Minibinder variants against a Bacteroidales phosphoribohydrolase

The target was cytokinin riboside 5'-monophosphate phosphoribohydrolase from Bacteroidales.

Target sequence: MESIGLFCAASDRLEASYYDLAGAFGRLVGERGLTLVYGGADSGLMESAARGVKNAGGHVVGIVPSVLETRRRVSRYVDEVVPCHDLSDRKAIMVERSDVLVALPGGVGTLDEVFTVMAANSIGYHRKKVVLFALDGFWDGLVAVLQEMDRRGFVNVPLEQYLVVARSWDELQAVLA

Starting binder sequence: SRKVHVTRREYRAAADELDRVSARLRRNSALGGRLSPAEWRELRRADRRIFRELLERARRNAQ

Structure prediction before any mutation:
Amino acid sequence: MESIGLFCAASDRLEASYYDLAGAFGRLVGERGLTLVYGGADSGLMESAARGVKNAGGHVVGIVPSVLETRRRVSRYVDEVVPCHDLSDRKAIMVERSDVLVALPGGVGTLDEVFTVMAANSIGYHRKKVVLFALDGFWDGLVAVLQEMDRRGFVNVPLEQYLVVARSWDELQAVLA
Amino acid sequence: SRKVHVTRREYRAAADELDRVSARLRRNSALGGRLSPAEWRELRRADRRIFRELLERARRNAQ
Repeated sequence: MESIGLFCAASDRLEASYYDLAGAFGRLVGERGLTLVYGGADSGLMESAARGVKNAGGHVVGIVPSVLETRRRVSRYVDEVVPCHDLSDRKAIMVERSDVLVALPGGVGTLDEVFTVMAANSIGYHRKKVVLFALDGFWDGLVAVLQEMDRRGFVNVPLEQYLVVARSWDELQAVLA
Repeated sequence: SRKVHVTRREYRAAADELDRVSARLRRNSALGGRLSPAEWRELRRADRRIFRELLERARRNAQ
């Protein structure tokens, strides 16, 4: 494993514990000698994670659309910029460049990215997994919805083909090994 | 192709170029600094041209 994709919230208005989580996640990536692959934004949990990687001596790749398509500046912690055509292309490049993708807490945009990875895996476009990671049970509601869909027969492949849930640092570190 | 990239500085130069186009359009706009549909189309064309040039540079950087 050489690279980790990241999906997470862009908001600067979250409780401090979420920024601490993102920073510690970034530090873990950097300490493991892994590359962070993300959207390149200079705000929210994304900035905290990118800073954590750099503080641990790691490498950061930002997948960034055209200037007009984005209203955001590229983070100063990005070492390389990979241009992408739009948000759809960004997600495809993130999957291509990442060995696994990790979702920290986030909103609808994070869910869009998570579901894009899962759906494309389910139909054979790739074999990459998304890891839902939080310490406070943030993802438990989503997991319950997915498990209910599976129970009712709406999930066409085993959930484990594309989904991993980590609720502790030990569980996350085991997935990243 | 897996190494397609530009530096952060190169991306910022593209952003600065588009900002200059946008500023010019807004200065010349009959709508008090807002852009007409035609001016938005011009800005989108500039963005696509600048992005194409950025992609060409990214490919060259990939060696």

Nothing was measured experimentally; all structures and binding outcomes were computed predictions.

1. L18P/L55Y replaced the binder's Leu18 in helix 1, which touched target Val67 and Leu68, and its Leu55 in helix 2, which touched target Pro83. The mutant scored far below the start, which remained the working design. No reliable binding mode emerged. Proline may have disrupted helix 1, but neither substitution was tested alone.

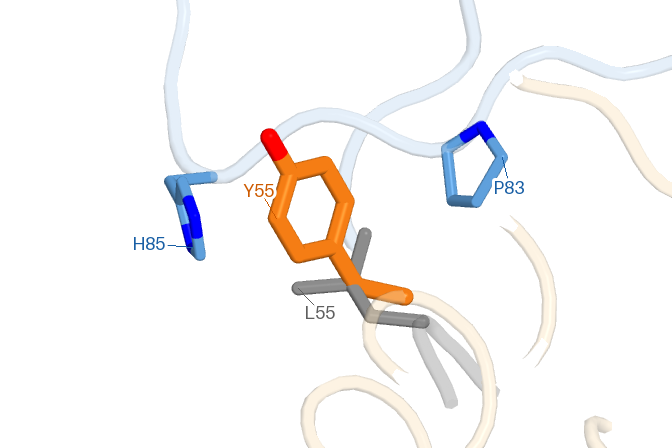
L55Y is shown by target Pro83 and His85, with the old side chain gray, the new one orange and target residues blue. Throughout, dashed lines are the polar contacts of just the one model drawn; some don't hold up in repeat predictions, and the text doesn't count them.

2. D47E lengthened a helix 2 aspartate that hydrogen-bonded to target Ser66 and the Leu68 backbone. This scored far below the working design and could not be placed with confidence. The charge was unchanged, so the extra methylene probably pushed the carboxylate out of position.

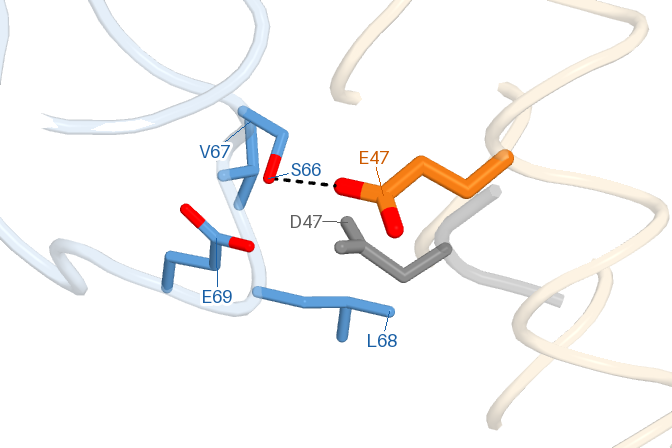
D47E is shown beside target Ser66 through Glu69.

3. H5F changed a binder loop residue resting against target Glu80. It scored about level with the working design and was not kept. Phenylalanine made the same contact, suggesting that histidine's polar nitrogens mattered little.

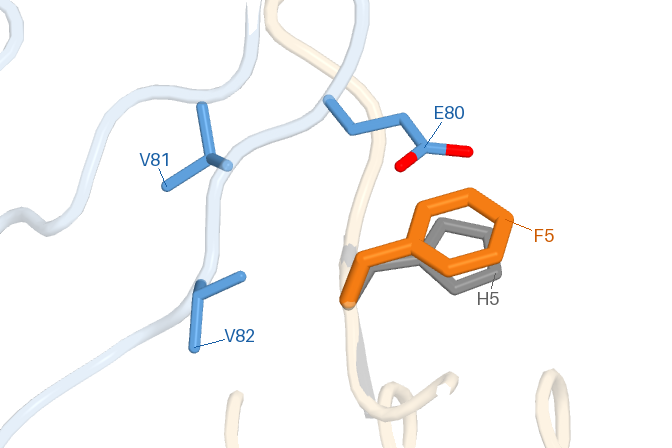
H5F appears with target Glu80, Val81 and Val82.

4. Y11L/A15K altered helix 1. Binder Tyr11 had lain against target Val64, Val67, Val74 and Val81 and hydrogen-bonded to the Pro65 and Val67 backbone; binder Ala15 had touched target Val67. The pair scored far below the working design, leaving no credible complex. Losing the ring, crowding by lysine, or both could have been responsible.

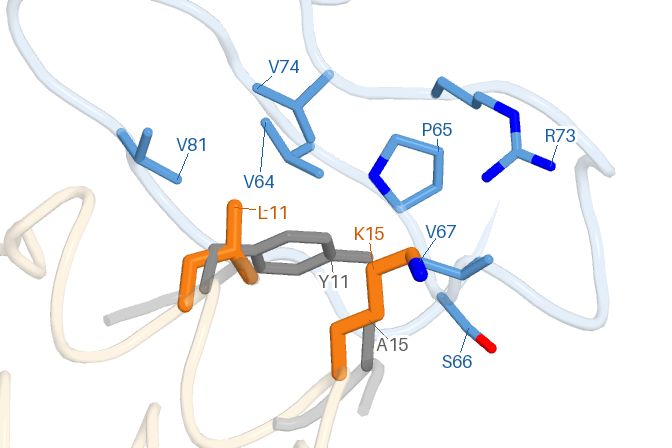
Y11L/A15K is drawn among target Val64, Val67, Val74 and Val81.

5. F51N replaced a helix 2 ring that contacted target Ser66, Pro83, Cys84 and His85. The mutant scored above the working design and took its place. Binder Asn51 met target Ser66 and Val67 and hydrogen-bonded to the latter's backbone, which probably favored a small amide. Binder Tyr11 and Ala15 also shifted from target Val67 to Arg71.

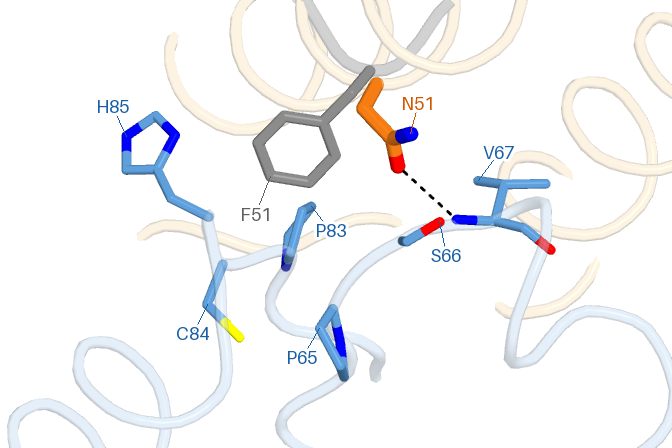
F51N is shown with target Ser66, Val67 and Pro83 through His85.

6. V4P/L55H changed binder Val4, a loop residue whose backbone hydrogen-bonded to target Arg97, and binder Leu55, which now only grazed target Pro83 and His85. It scored above the working design, and both substitutions were carried forward. Proline kept the backbone bond, while histidine settled against target Pro83, Cys84 and His85. A stiffer loop or fuller packing might explain the gain.

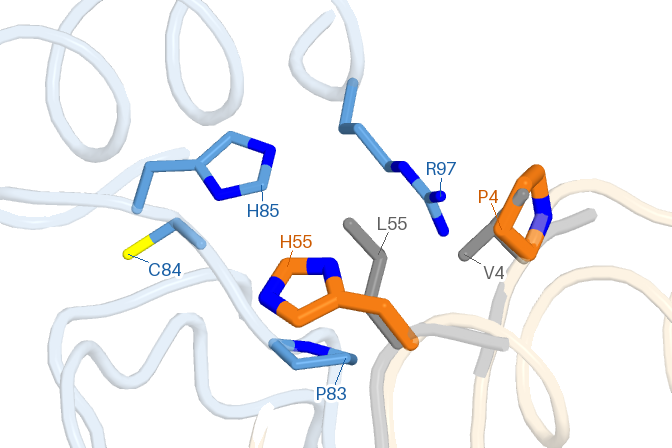
V4P/L55H appears with target Pro83, Cys84, His85 and Arg97.

7. A14V/L18H altered helix 1, where Ala14 brushed target Val67 and binder Leu18 lay against target Val67, Leu68 and Arg71. The result scored far below the working design. Valine made no lasting contact, and both histidine and binder Tyr11 were out of touch with target Arg71. A polar ring may have suited this patch poorly, though valine could have contributed.

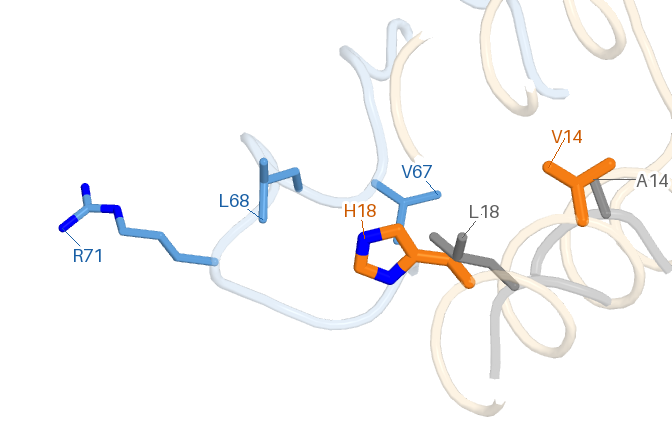
A14V/L18H is drawn by target Val67, Leu68 and Arg71.

8. K3N shortened a loop lysine lying along target Arg97, and scored far below the working design. Asparagine kept that contact, but binder Arg2 lost a salt bridge to target Glu80, and binder Tyr11 and Ala15 lost packing against target Arg71. The local contact did not explain so large a drop.

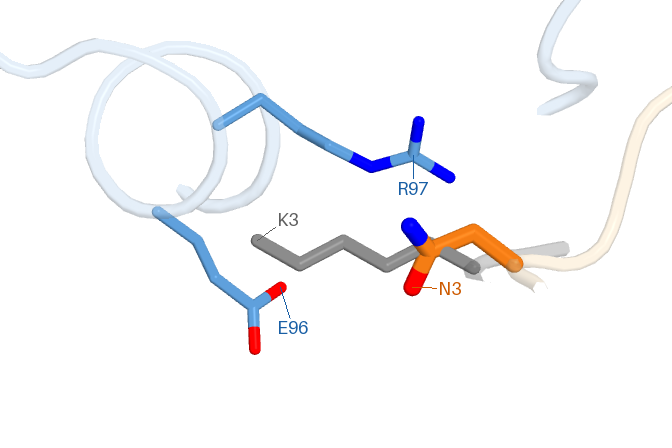
K3N is shown near target Glu96 and Arg97.

9. R8L/L18R replaced helix 1 Arg8, which hydrogen-bonded to the target's Arg76 backbone, and the leucine facing target Val67, Leu68 and Arg71. Together they scored far below the working design. The new leucine touched target Val74 and Arg76 without that bond, and the new arginine reached only target Val67. Either loss could have mattered.

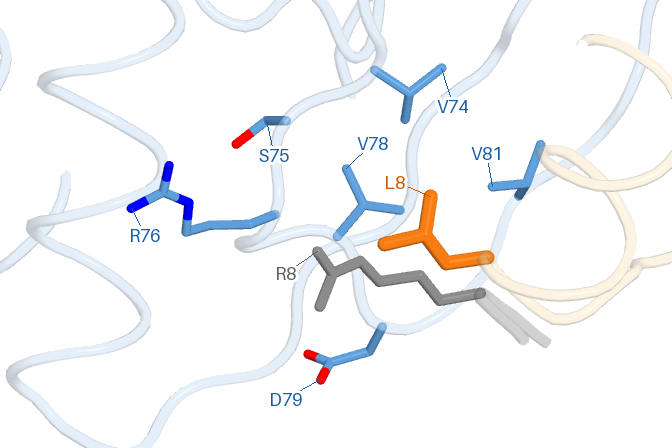
R8L appears with target Val74, Arg76 and Asp79.

10. N51Y put a ring in place of the amide bonded to the target's Val67 backbone. This mutant scored far below the working design. Tyrosine hydrogen-bonded instead to the backbone of target Cys84 and His85, while binder Tyr11 lost its bonds to target Thr70 and Arg71. Like phenylalanine, it apparently encouraged a less favorable seating.

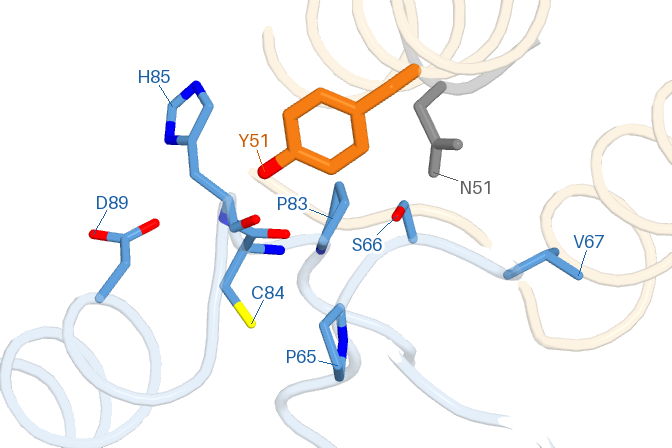
N51Y is drawn with target Ser66, Val67, Cys84 and His85.

11. D47N neutralized the aspartate bonded to target Ser66 and the Leu68 backbone. It scored below the working design. Those bonds survived, although binder Tyr11 and Leu18 loosened their hold on target Arg71. A neutral amide probably accepted hydrogen bonds less well than the carboxylate.

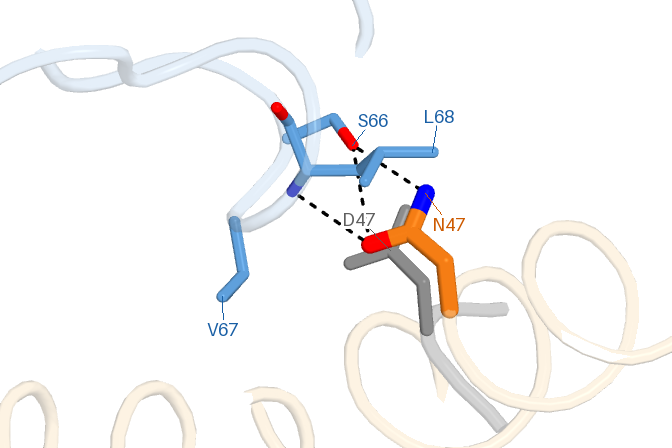
D47N is shown beside target Ser66, Val67 and Leu68.

12. Y11R/A58I changed binder Tyr11, then nestled among target Val64, Val74 and Val81 and bonded to Thr70 and Arg71, along with helix 2 Ala58, which touched target Pro83. Scoring far below the working design, the mutant had no dependable placement. A charge among valines was a plausible cause, as was isoleucine's bulk.

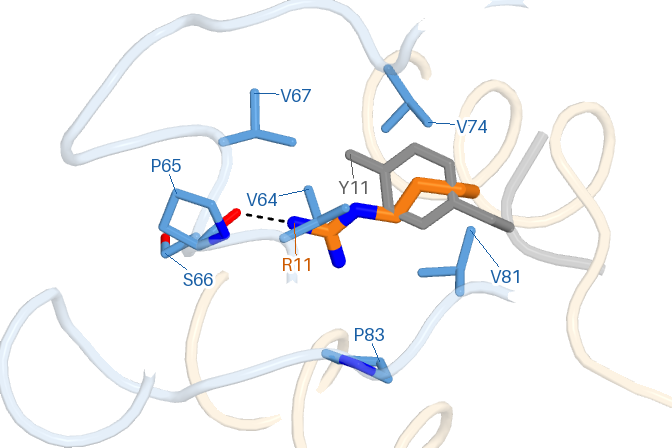
Y11R appears among target Val64, Val67, Val74 and Val81.

13. K3P/N51E replaced the lysine against target Arg97 and the asparagine against target Ser66 and Val67. The combination scored far below the working design. Proline still touched target Arg97, but binder Pro4 lost its backbone bond there, and glutamate only skimmed target Ser66. Loop distortion and loss of the amide could not be separated.

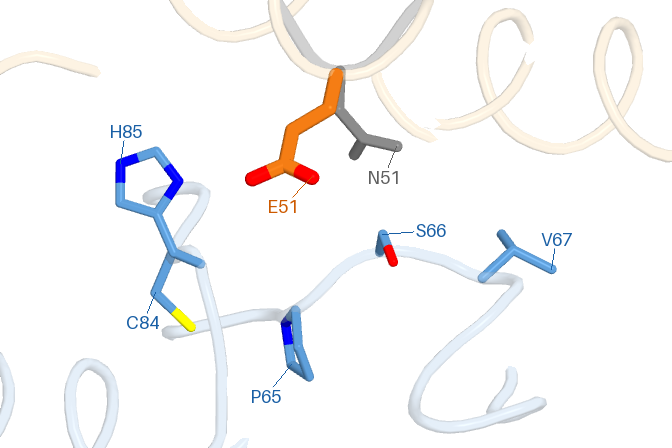
N51E is drawn near target Ser66, Val67 and His85.

14. L18D placed an acid where leucine had covered target Val67, Leu68 and Arg71. This single substitution scored far below the working design. Aspartate retained only target Val67, and binder Tyr11 let go of target Thr70 and Arg71. Consistent with the paired mutants, the position seemed to need a hydrophobic, helix-friendly residue.

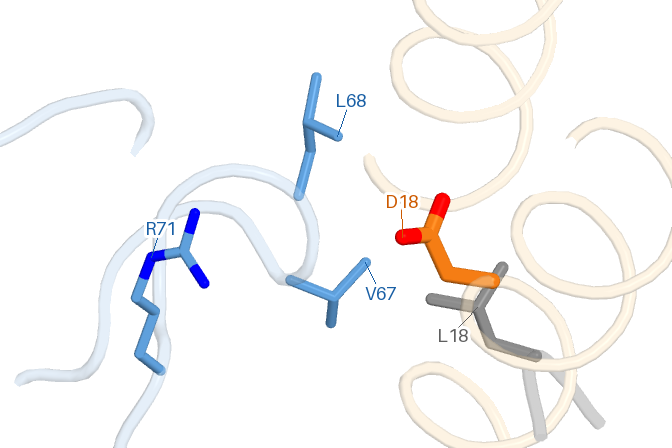
L18D is shown with target Val67, Leu68 and Arg71.

15. V6M changed a loop valine that met target Val81 through packing and a backbone hydrogen bond. The mutant scored below the working design. Methionine kept both and reached target Pro83, but binder Tyr11 and Ala15 came away from target Arg71. The longer side chain may have nudged helix 1 aside.

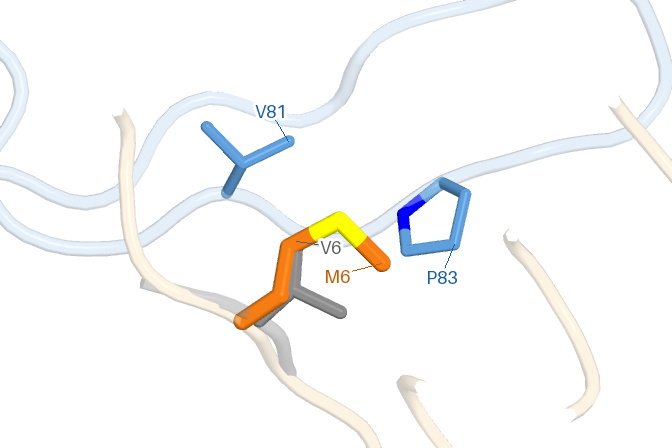
V6M appears beside target Val81 and Pro83.

16. R44A trimmed a helix 2 arginine in marginal contact with target Leu68, and scored below the working design. Alanine had no persistent target partner, and binder Tyr11 lost its bond to the target's Arg71 backbone. The contacts left the cause unclear.

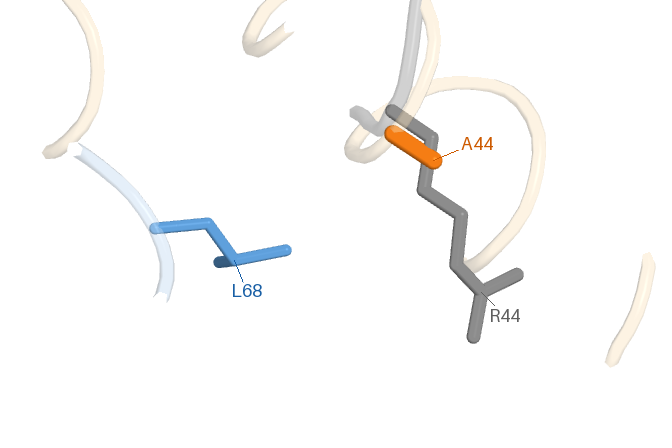
R44A is drawn near target Leu68.

17. Y11F/R12E removed the hydroxyl bonded to target Thr70 and the Arg71 backbone, and reversed the charge of binder Arg12, which scarcely reached target Arg71. The pair scored below the working design. Phenylalanine stayed among the target's valines without those bonds, and glutamate made no stable contact. Keeping a ring probably preserved the placement, though either substitution could have caused the decline.

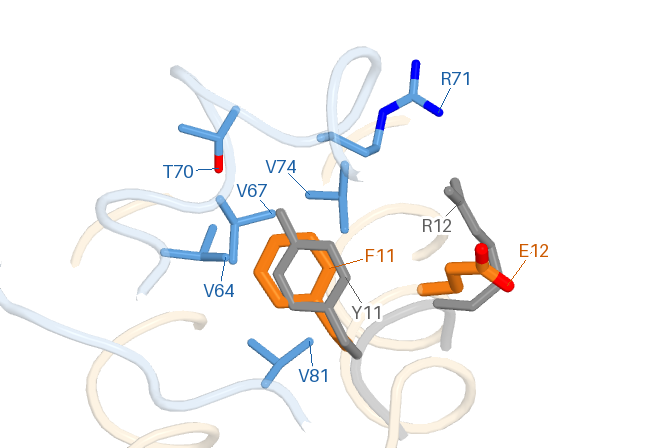
Y11F/R12E is shown with target Val64, Thr70, Arg71 and Val74.

18. S22E replaced a helix 1 serine at the fringe of target Arg71. It scored above the working design and was adopted. Glutamate formed salt bridges with target Arg71 and Arg72, and binder Arg8 gained a backbone bond to target Asp79. Greater reach and negative charge likely suited this basic patch.

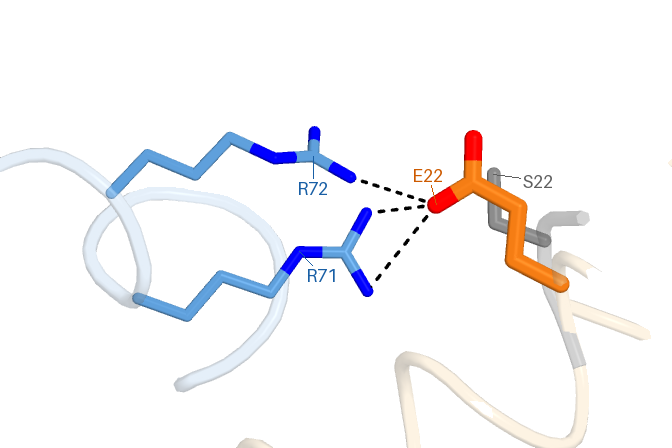
S22E appears with target Arg71 and Arg72.

19. D19E lengthened a helix 1 aspartate salt-bridged to target Arg71 and Arg72. The mutant scored below the working design. Glutamate held neither arginine, and binder Lys3 lost a salt bridge to target Glu96. As at binder position 47, length appeared to matter even with charge preserved.

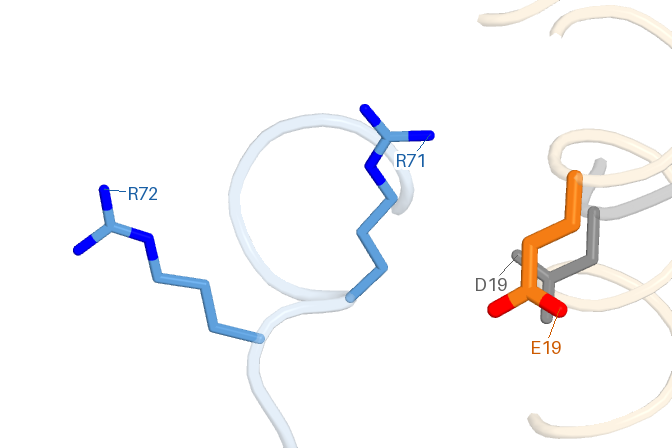
D19E is drawn beside target Arg71 and Arg72.

The best design overall was mutant 18, which carried V4P/S22E/F51N/L55H and scored far above the start, with a confidently predicted interface.

Final binder sequence: SRKPHVTRREYRAAADELDRVEARLRRNSALGGRLSPAEWRELRRADRRINRELHERARRNAQ

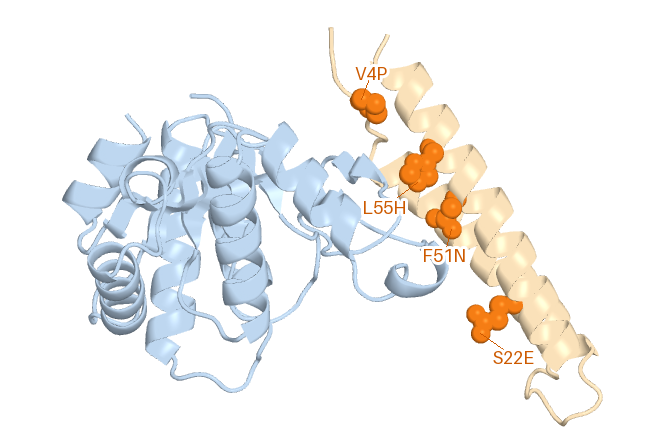
The whole final complex is shown with the target pale blue, the binder pale orange and side chains differing from the start as orange spheres.

The predictions favored a hydrophobic center held by short polar side chains. Binder Tyr11 set its ring among target Val64, Val74 and Val81 while bonding to Thr70 and Arg71, and binder Leu18 covered target Val67 and Leu68. Along target Ser66 to Leu68, the binder did best with a short acid at 47 and a small amide at 51.

Around that center, the preferred binder offered Asp19 and Glu22 to target Arg71 and Arg72, Lys3 to target Glu96 and Arg97, and a compact Val6 to target Val81. It also kept Arg8 and Arg44, and gained Pro4 and His55, which were supported only as a pair. The predictions argued against polar residues or proline at binder position 18, losing the ring at 11, aromatic residues at 51, and longer acids at 19 or 47.